Swapping side chains on a minibinder for a Zf-HC2 domain protein

The target is a Zf-HC2 domain-containing protein from Acidimicrobiia, and the sequence used may be just one domain of it. Its site spans several helices and the loops beside them, with a mix of hydrophobic, polar and charged side chains. The binder began as a 68-residue design with three helices.

Target sequence: MSVKKMNCREVGRRLQTYLDGELTDDRIEAIKQHLDACSRCGLEADVFNQIKADLAGISPTPDAAALRRLREFTEQIAQNASSQTP

Starting binder: SSEEEELEEELEEVIASMGVPLTKSIKKYAKKEAKRMFKAIIKNPSKKVAEAETERFVKDLEKMRKKS

Predicted starting complex, target first:
């Protein structure tokens, strides 16, 4: 049976919605086939499911210091890129 | 790039701080997310884009936690 071809970027964009059961169109079959055939995207789906399983019995929040460093670093990346103008 | 690699490490630290073990799968996810975030920020380098990408990553993690 032929299914719509989706690349890794298209699948990755929709993966969380698909795994949450909120995707409601015909791309579901294409995503299923891609996850089965593409080890990279299949690994990404396993990561989402593994995070859910690891969090099942607890309600952790990100450490504030780690989150602050991430925010600072992403902003620094943007500043570095935008400040390359004379 | 070295900035992309540092972003990957920062993402791993956020994931680990939530009590999630850094398995091979998790590390590959962090690498993929770092590449995607880096590309998005470089394409439109602004504080708003950086904040949006960071918040999206965090919201995705918390959404997964919430459904457990």
């Amino acid at each position: 049976m032929s299914v719509k071809k989706m690349n890794c970027r298209e699948v990755g964009r929709r993966l969380q919605t698909y795994l949450d059961g909120e995707l409601t169109d015909d791309r579901i079959e294409a995503i299923k086939q891609h996850l089965d055939a593409c080890s990279r995207c299949g690994l990404e789906a396993d990561v989402f499911n593994q995070i859910k399983a690891d969090l099942a019995g607890i309600s952790p929040t990100p450490d504030a210091a780690a989150l602050r460093r991430l925010r600072e670093f992403t902003e620094q990346i943007a500043q570095n890129a935008s400040s390359q103008t004379p | 790039s070295s900035e992309e690699e540092e972003l990957e490490e920062e993402l791993e630290e956020v994931i680990a701080s939530m009590g999630v073990p850094l398995t091979k799968s998790i590390k590959k996810y962090a690498k993929k997310e770092a590449k995607r975030m880096f590309k998005a920020i470089i394409k439109n380098p602004s504080k708003k884009v950086a904040e949006a990408e960071t918040e999206r990553f965090v919201k995705d993690l918390e959404k997964m936690r919430k459904k457990s």

Every structure and outcome here was computed by prediction, and none was measured. All swaps were in the binder, and each mutant was built on and compared with the running best.

1. Glu10Lys + Ser17Asn + Glu51His. Glu10 had formed a salt bridge with target Arg69, Ser17 had hydrogen-bonded to the backbone of target Asp63, and Glu51 had sat near the like charge of target Glu75. The combination was predicted to be neutral and was not kept. Lys10 lay against target Leu70 and Phe73, Asn17 touched Asp63 without the hydrogen bond, and His51 hydrogen-bonded to Glu75. Relief of a repulsion may have offset the lost polar bonds.

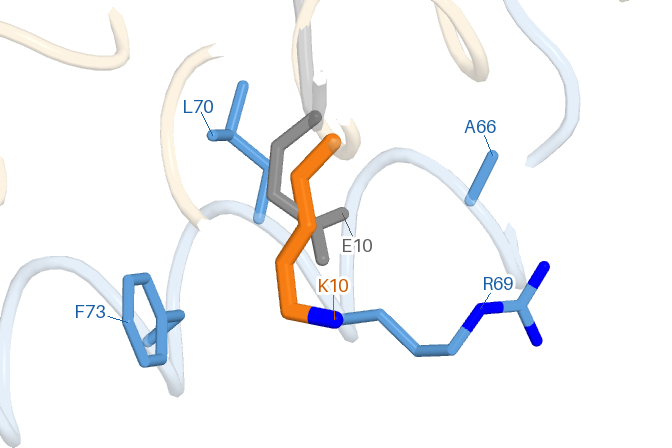
Glu10Lys near target Ala66, Arg69, Leu70 and Phe73, with the old side chain gray, the new one orange and target residues blue. In every panel, a dashed line is a polar contact in that particular model; the discussion ignores those that don't recur across predictions.

2. Lys28Ile + Lys32Arg + Lys63Arg. Lys28 had rested on target Leu43, while Lys32 had only grazed target Arg40 and Glu44, and Lys63 target Asp20 and Glu22. This mutant was a better predicted binder and became the running best. Ile28 met target Val47, and Arg32 and Arg63 formed salt bridges with Glu44 and Asp20, respectively. Arginine's long reach and broad charged tip probably suited these carboxylates, though no swap was tested alone.

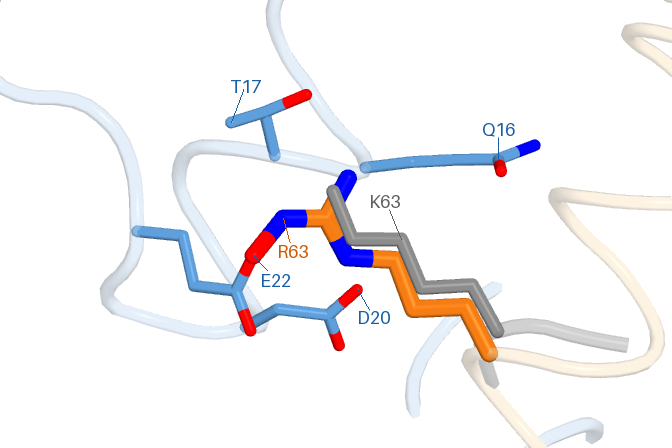
Lys63Arg beside target Gln16, Thr17, Asp20 and Glu22.

3. Ile42Val + Pro45Asn + Ala50Leu. Ile42 had brushed target Ile77 and Ala81, Pro45 had lain over target Ala78, Ala81 and Ser82, and Ala50 had touched target Thr74 and Glu75. Predicted binding hardly moved, so the running best stood. Val42 remained marginal, Asn45 kept only Ala78 but hydrogen-bonded to its backbone, and Leu50 extended to Ala78 too. The changes perhaps traded one modest contact for another.

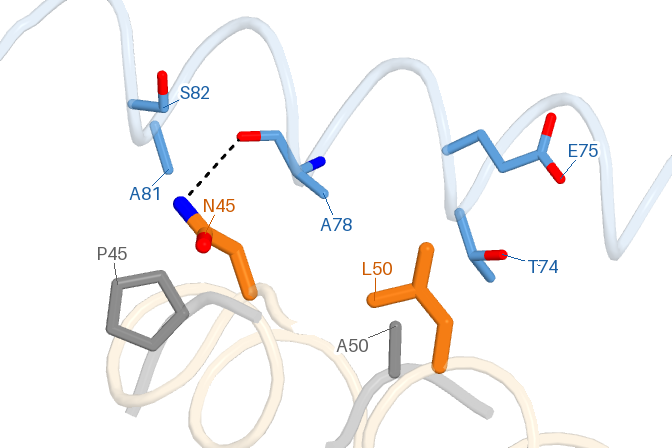
Pro45Asn and Ala50Leu with target Thr74, Glu75, Ala78, Ala81 and Ser82.

4. Glu6Arg + Glu10Leu + Met64Lys. Both glutamates had touched target Phe73, with Glu10 also paired to target Arg69, and Met64 had lain against target Phe48, Ile51 and Lys52. The set was computed to be favorable and was carried forward. Arg6 stayed on Phe73, and Leu10 covered target Arg69, Leu70 and Phe73, plausibly a better match for this greasy surface than a carboxylate. Lys64 touched target Ile51 and Leu55 and hydrogen-bonded to target Gln16. Lysine can serve both roles because its amine sits at the end of a hydrocarbon stem.

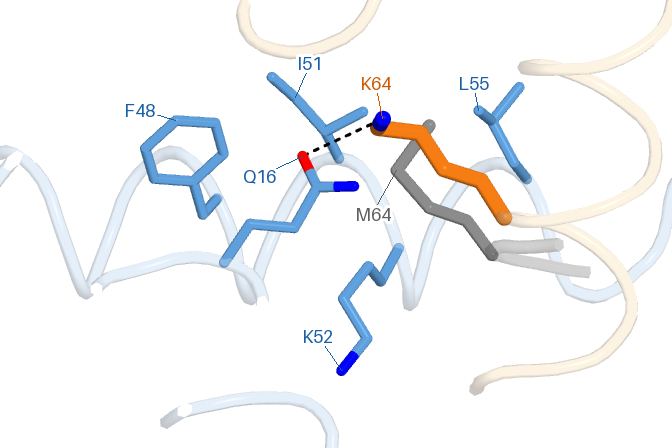
Met64Lys among target Gln16, Phe48, Ile51, Lys52 and Leu55.

5. Arg32Ile + Ser46Met + Leu61Phe. Arg32 had paired with target Glu44, Ser46 had scarcely reached target Ala78, and Leu61 had leaned on target Leu55. The result was a poorer predicted binder, which was discarded. Ile32 could not make the salt bridge, and neither Met46 nor Phe61 found a new partner. Elsewhere, binder Glu3 lost its hydrogen bond to target Asn80. The missing charge pair was a likely cost, though the bulkier ring may also have shifted the fit.

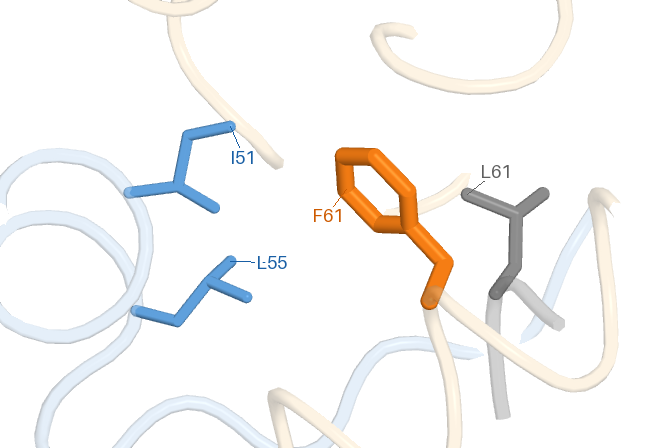
Leu61Phe next to target Ile51 and Leu55.

6. Glu3Met + Met18Gln + Val58Leu. Glu3 had touched target Phe73 and Ile77 and hydrogen-bonded to target Asn80. Met18 had lain along target Ile58, Thr61 and Pro62, its backbone bonded to that of target Ser59, and Val58 had fallen just short of target Leu67. These swaps were predicted to be beneficial, giving a new running best. Met3 spread across target Phe73, Gln76, Ile77 and Asn80, Gln18 added a side-chain hydrogen bond to the Ser59 backbone, and Leu58 reached Leu67. Any of these could have helped, since an amide suits exposed loop backbone and nonpolar side chains suit hydrophobic patches.

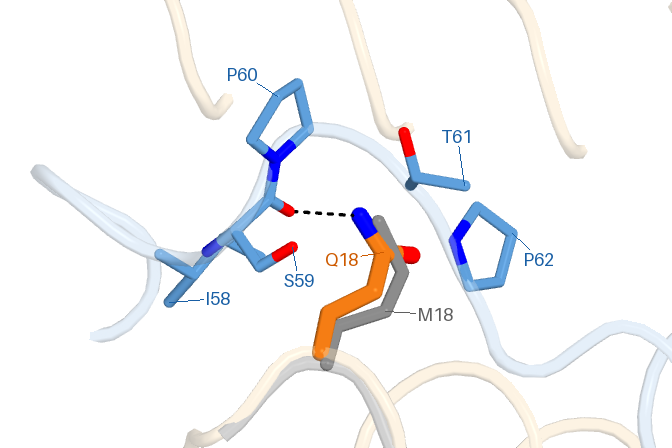
Met18Gln along target Ile58, Ser59, Pro60, Thr61 and Pro62.

7. Ser25Val. The serine had touched target Gln50 and Ile51 and hydrogen-bonded to target Asp54. The swap was computed to make little difference and was left out. Valine kept the first two contacts but had no hydroxyl for Asp54, suggesting that this bond was worth little or that nonpolar contact compensated.

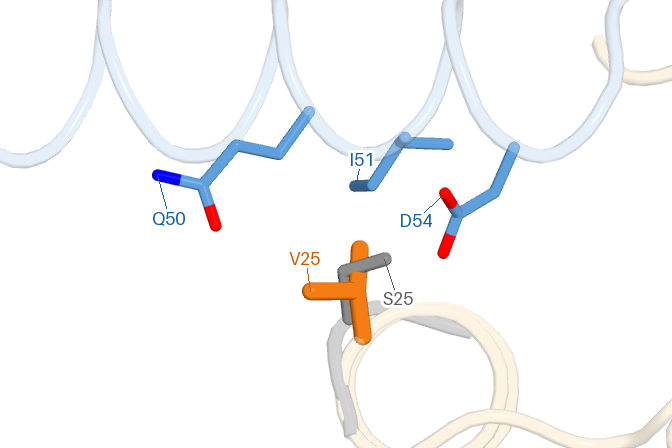
Ser25Val facing target Gln50, Ile51 and Asp54.

8. Met3Phe + Ile15Val + Asp60Thr. Met3 had covered target Phe73, Gln76, Ile77 and Asn80, Ile15 had skimmed target Leu55, and Asp60 had hydrogen-bonded to target Gln16. Together the swaps were predicted to be deleterious, and they were dropped. Phe3 missed Gln76, Val15 stayed peripheral, and Thr60 had no lasting contact with the target. Binder Lys64 and Lys67 also slipped off target Ile51 and Asp20, respectively, so the third helix may have loosened without the Asp60 bond.

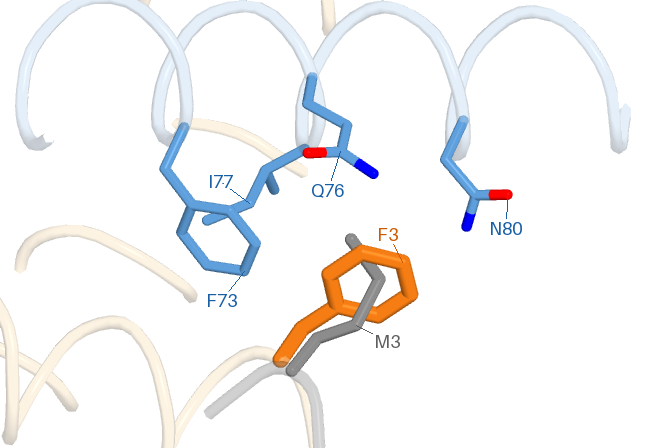
Met3Phe against target Phe73, Gln76, Ile77 and Asn80.

9. Ile15Leu. Ile15 had made only glancing contact with target Leu55. This mutant was neither a better nor a poorer predicted binder, and isoleucine stayed. Leucine reached Leu55 no better, and despite some contact shifts elsewhere, the two isomers seemed interchangeable here.

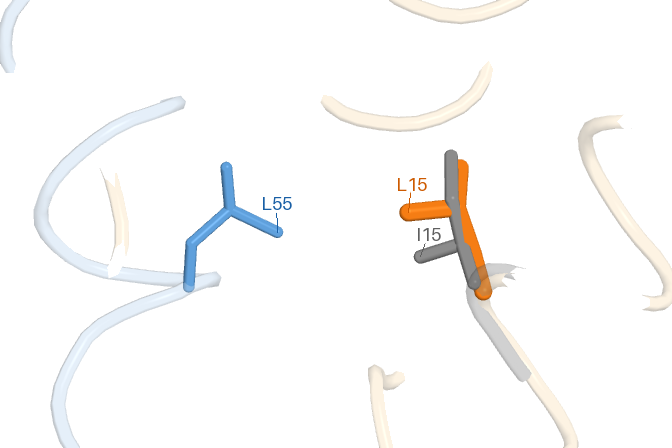
Ile15Leu near target Leu55.

10. Ile26Val + Tyr29Met + Ser46Gln. Ile26 had rested on target Asp54 and Leu55, Tyr29 had covered target Ile51, and Ser46 had been at the fringe of target Ala78. The mutant was computed to be unfavorable and was set aside. Val26 no longer reached Leu55, Met29 still met Ile51, and Gln46 added nothing. Binder Gln18 also lost packing against target Ser59 and Thr61. Smaller side chains on the second helix may have filled this hydrophobic surface less well.

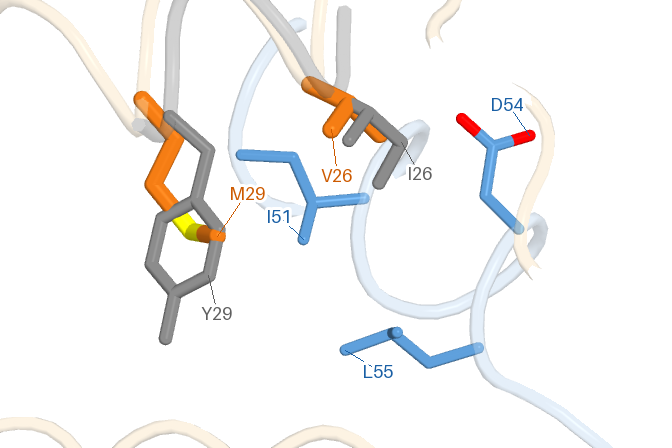
Ile26Val and Tyr29Met over target Ile51, Asp54 and Leu55.

11. Ser2Pro + Arg63Lys + Lys64Met. Ser2 had had no regular target partner. Arg63 had touched target Gln16 and bridged target Asp20 and Glu22, while Lys64 had bonded to Gln16 and lain along target Phe48, Ile51, Lys52 and Leu55. Predicted binding worsened, and the running best was retained. Pro2 made no lasting contact, Lys63 held only Glu22, and Met64 kept only Lys52 and Leu55. Restoring these two starting residues thinned the polar network, which probably explained the decline.

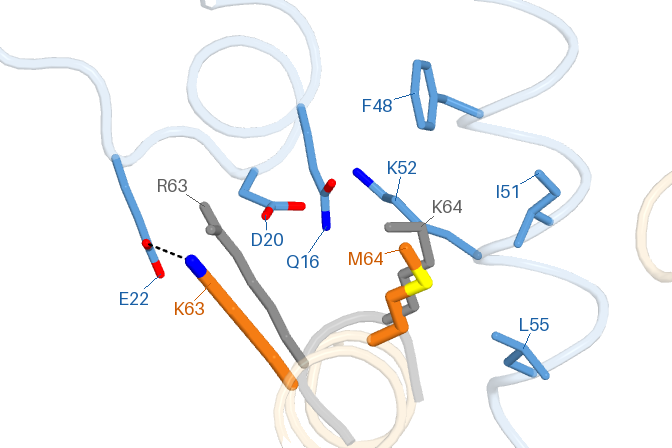
Arg63Lys and Lys64Met with target Gln16, Asp20, Glu22, Phe48, Ile51, Lys52 and Leu55.

12. Glu51Ala. Glu51 had remained close to the negative charge of target Glu75. Its replacement was predicted to be neutral and was not adopted. Alanine removed the repulsion but made no stable contact. As with histidine in mutant 1, no gain appeared, perhaps because water screened the two charges anyway.

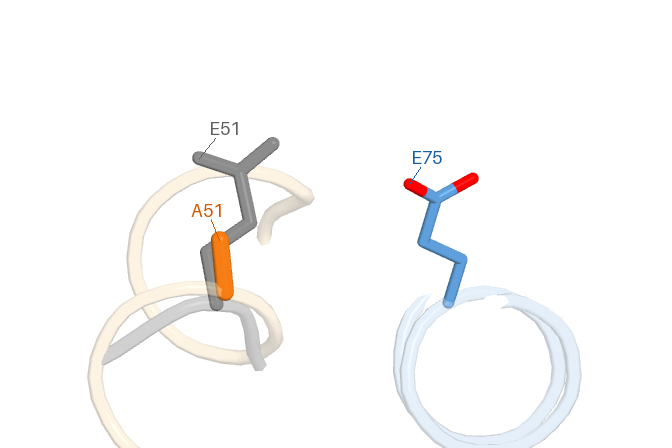
Glu51Ala opposite target Glu75.

13. Arg6His. Arg6 had lain against target Phe73. The computed effect was negligible, so arginine remained. Histidine touched the same ring, implying that this contact did not specifically require arginine.

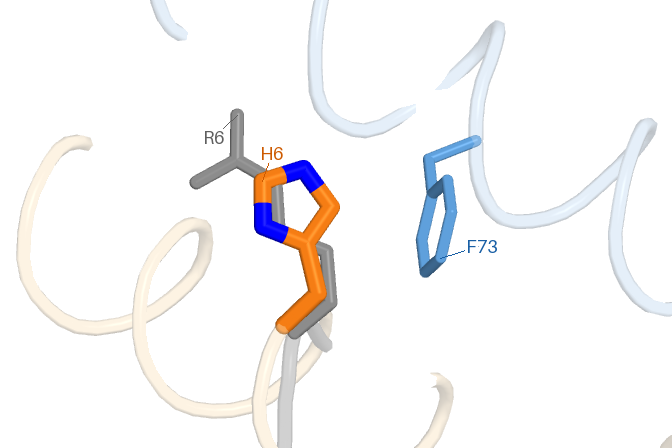
Arg6His beside target Phe73.

14. Val20Ala. Val20, in the loop after the binder's first helix, had touched target Ile58. The swap yielded a better predicted binder, which took over as the running best. Ala20 kept that contact, binder Pro21 came to rest on target Asp54, and binder Ser25 moved its hydrogen bond from Asp54 to target Gln50. The gain belonged to this swap alone, possibly because a smaller side chain let the loop settle closer.

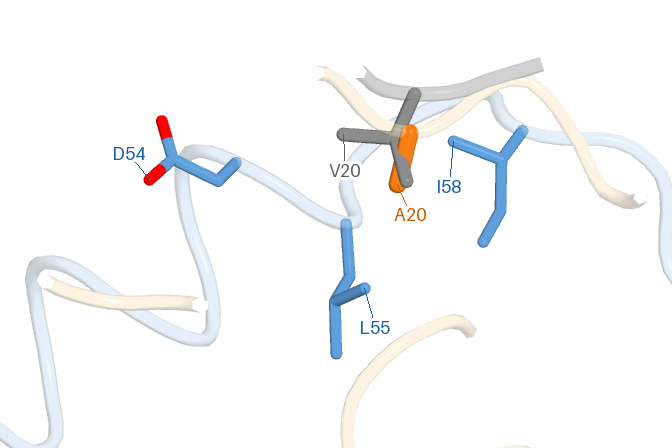
Val20Ala near target Asp54, Leu55 and Ile58.

15. Leu7Phe + Ile42Leu + Lys64Ile. Leu7 had sat on target Phe73 and Ile77, Ile42 on target Ala81, and Lys64 had linked target Gln16 with Phe48, Ile51, Lys52 and Leu55. This trio was computed to be unfavorable and was rejected. Phe7 added target Leu70 and Thr74, but binder Met3 lost target Gln76, Ile77 and Asn80, as though the ring had crowded it out. Leu42 made only faint contact. Ile64, like methionine in mutant 11, gave up Gln16, Phe48 and Ile51, again consistent with a preference for lysine.

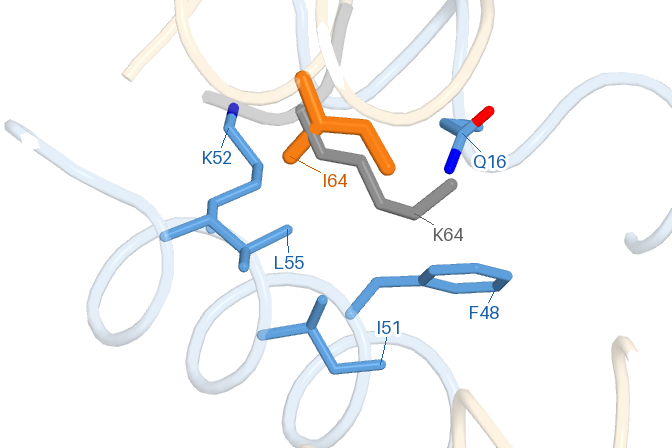
Lys64Ile among target Gln16, Phe48, Ile51, Lys52 and Leu55.

16. Leu11Lys + Thr23Asn + Ala50Thr. Leu11 had nestled against target Leu70, Thr23 had hydrogen-bonded to target Asp54, and Ala50 had touched target Thr74 and Glu75. The mutant was predicted to be strongly deleterious and was not kept. It could not be placed reliably on the target, so its contacts were unknown. Burying a lysine charge against Leu70 was the likeliest problem, although the other swaps could have contributed.

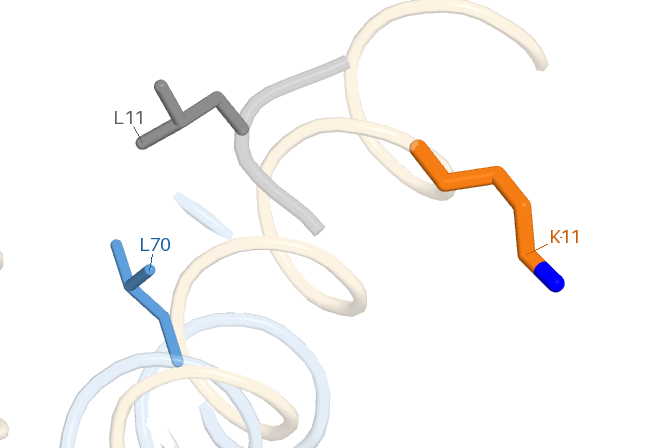
Leu11Lys near target Leu70, with the mutant laid onto the pose of the running best.

The best design overall was mutant 14, a far better predicted binder than the start, with a confidently modelled interface. It carried Glu3Met + Glu6Arg + Glu10Leu + Met18Gln + Val20Ala + Lys28Ile + Lys32Arg + Val58Leu + Lys63Arg + Met64Lys.

Final binder: SSMEERLEELLEEVIASQGAPLTKSIKIYAKREAKRMFKAIIKNPSKKVAEAETERFLKDLERKRKKS

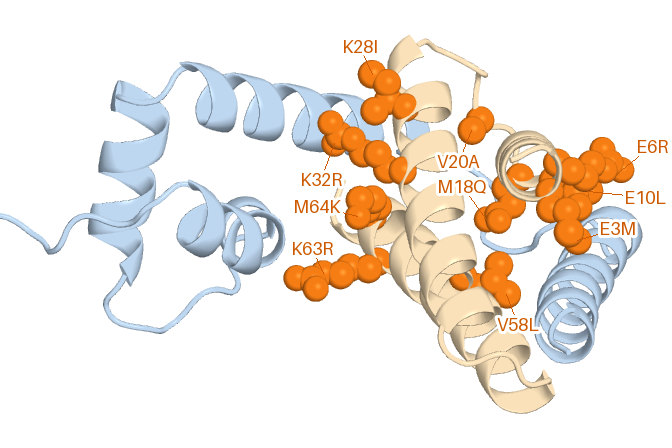
The whole final complex, with the target pale blue, the binder pale orange and side chains that differ from the start as orange spheres.

The predictions favored nonpolar cover for target Leu67, Leu70, Phe73 and Ile77, supplied by binder Met3, Leu7, Leu10, Leu11, Val14, Phe38, Ile41, Phe57 and Leu58. A second patch, target Ile51 and Leu55, was served by binder Ile26, Tyr29 and Leu61. Along the target's loop, they favored a small side chain at binder position 20 and a backbone-bonding glutamine at 18. At the polar edges, they favored binder Arg32 for target Glu44, Arg63 for target Asp20 and Glu22, and Asp60 and Lys64 for target Gln16. Only Ala20 showed its predicted benefit in isolation, so the other preferences remain inferences.

Binder positions 6, 15, 25 and 51 tolerated the single swaps tried. Judging from combined mutants, the predictions argued against a charge at binder position 11, phenylalanine at 3, 7 or 61, smaller residues at 26 and 29, and removing the charged side chains at 32, 60 or 64.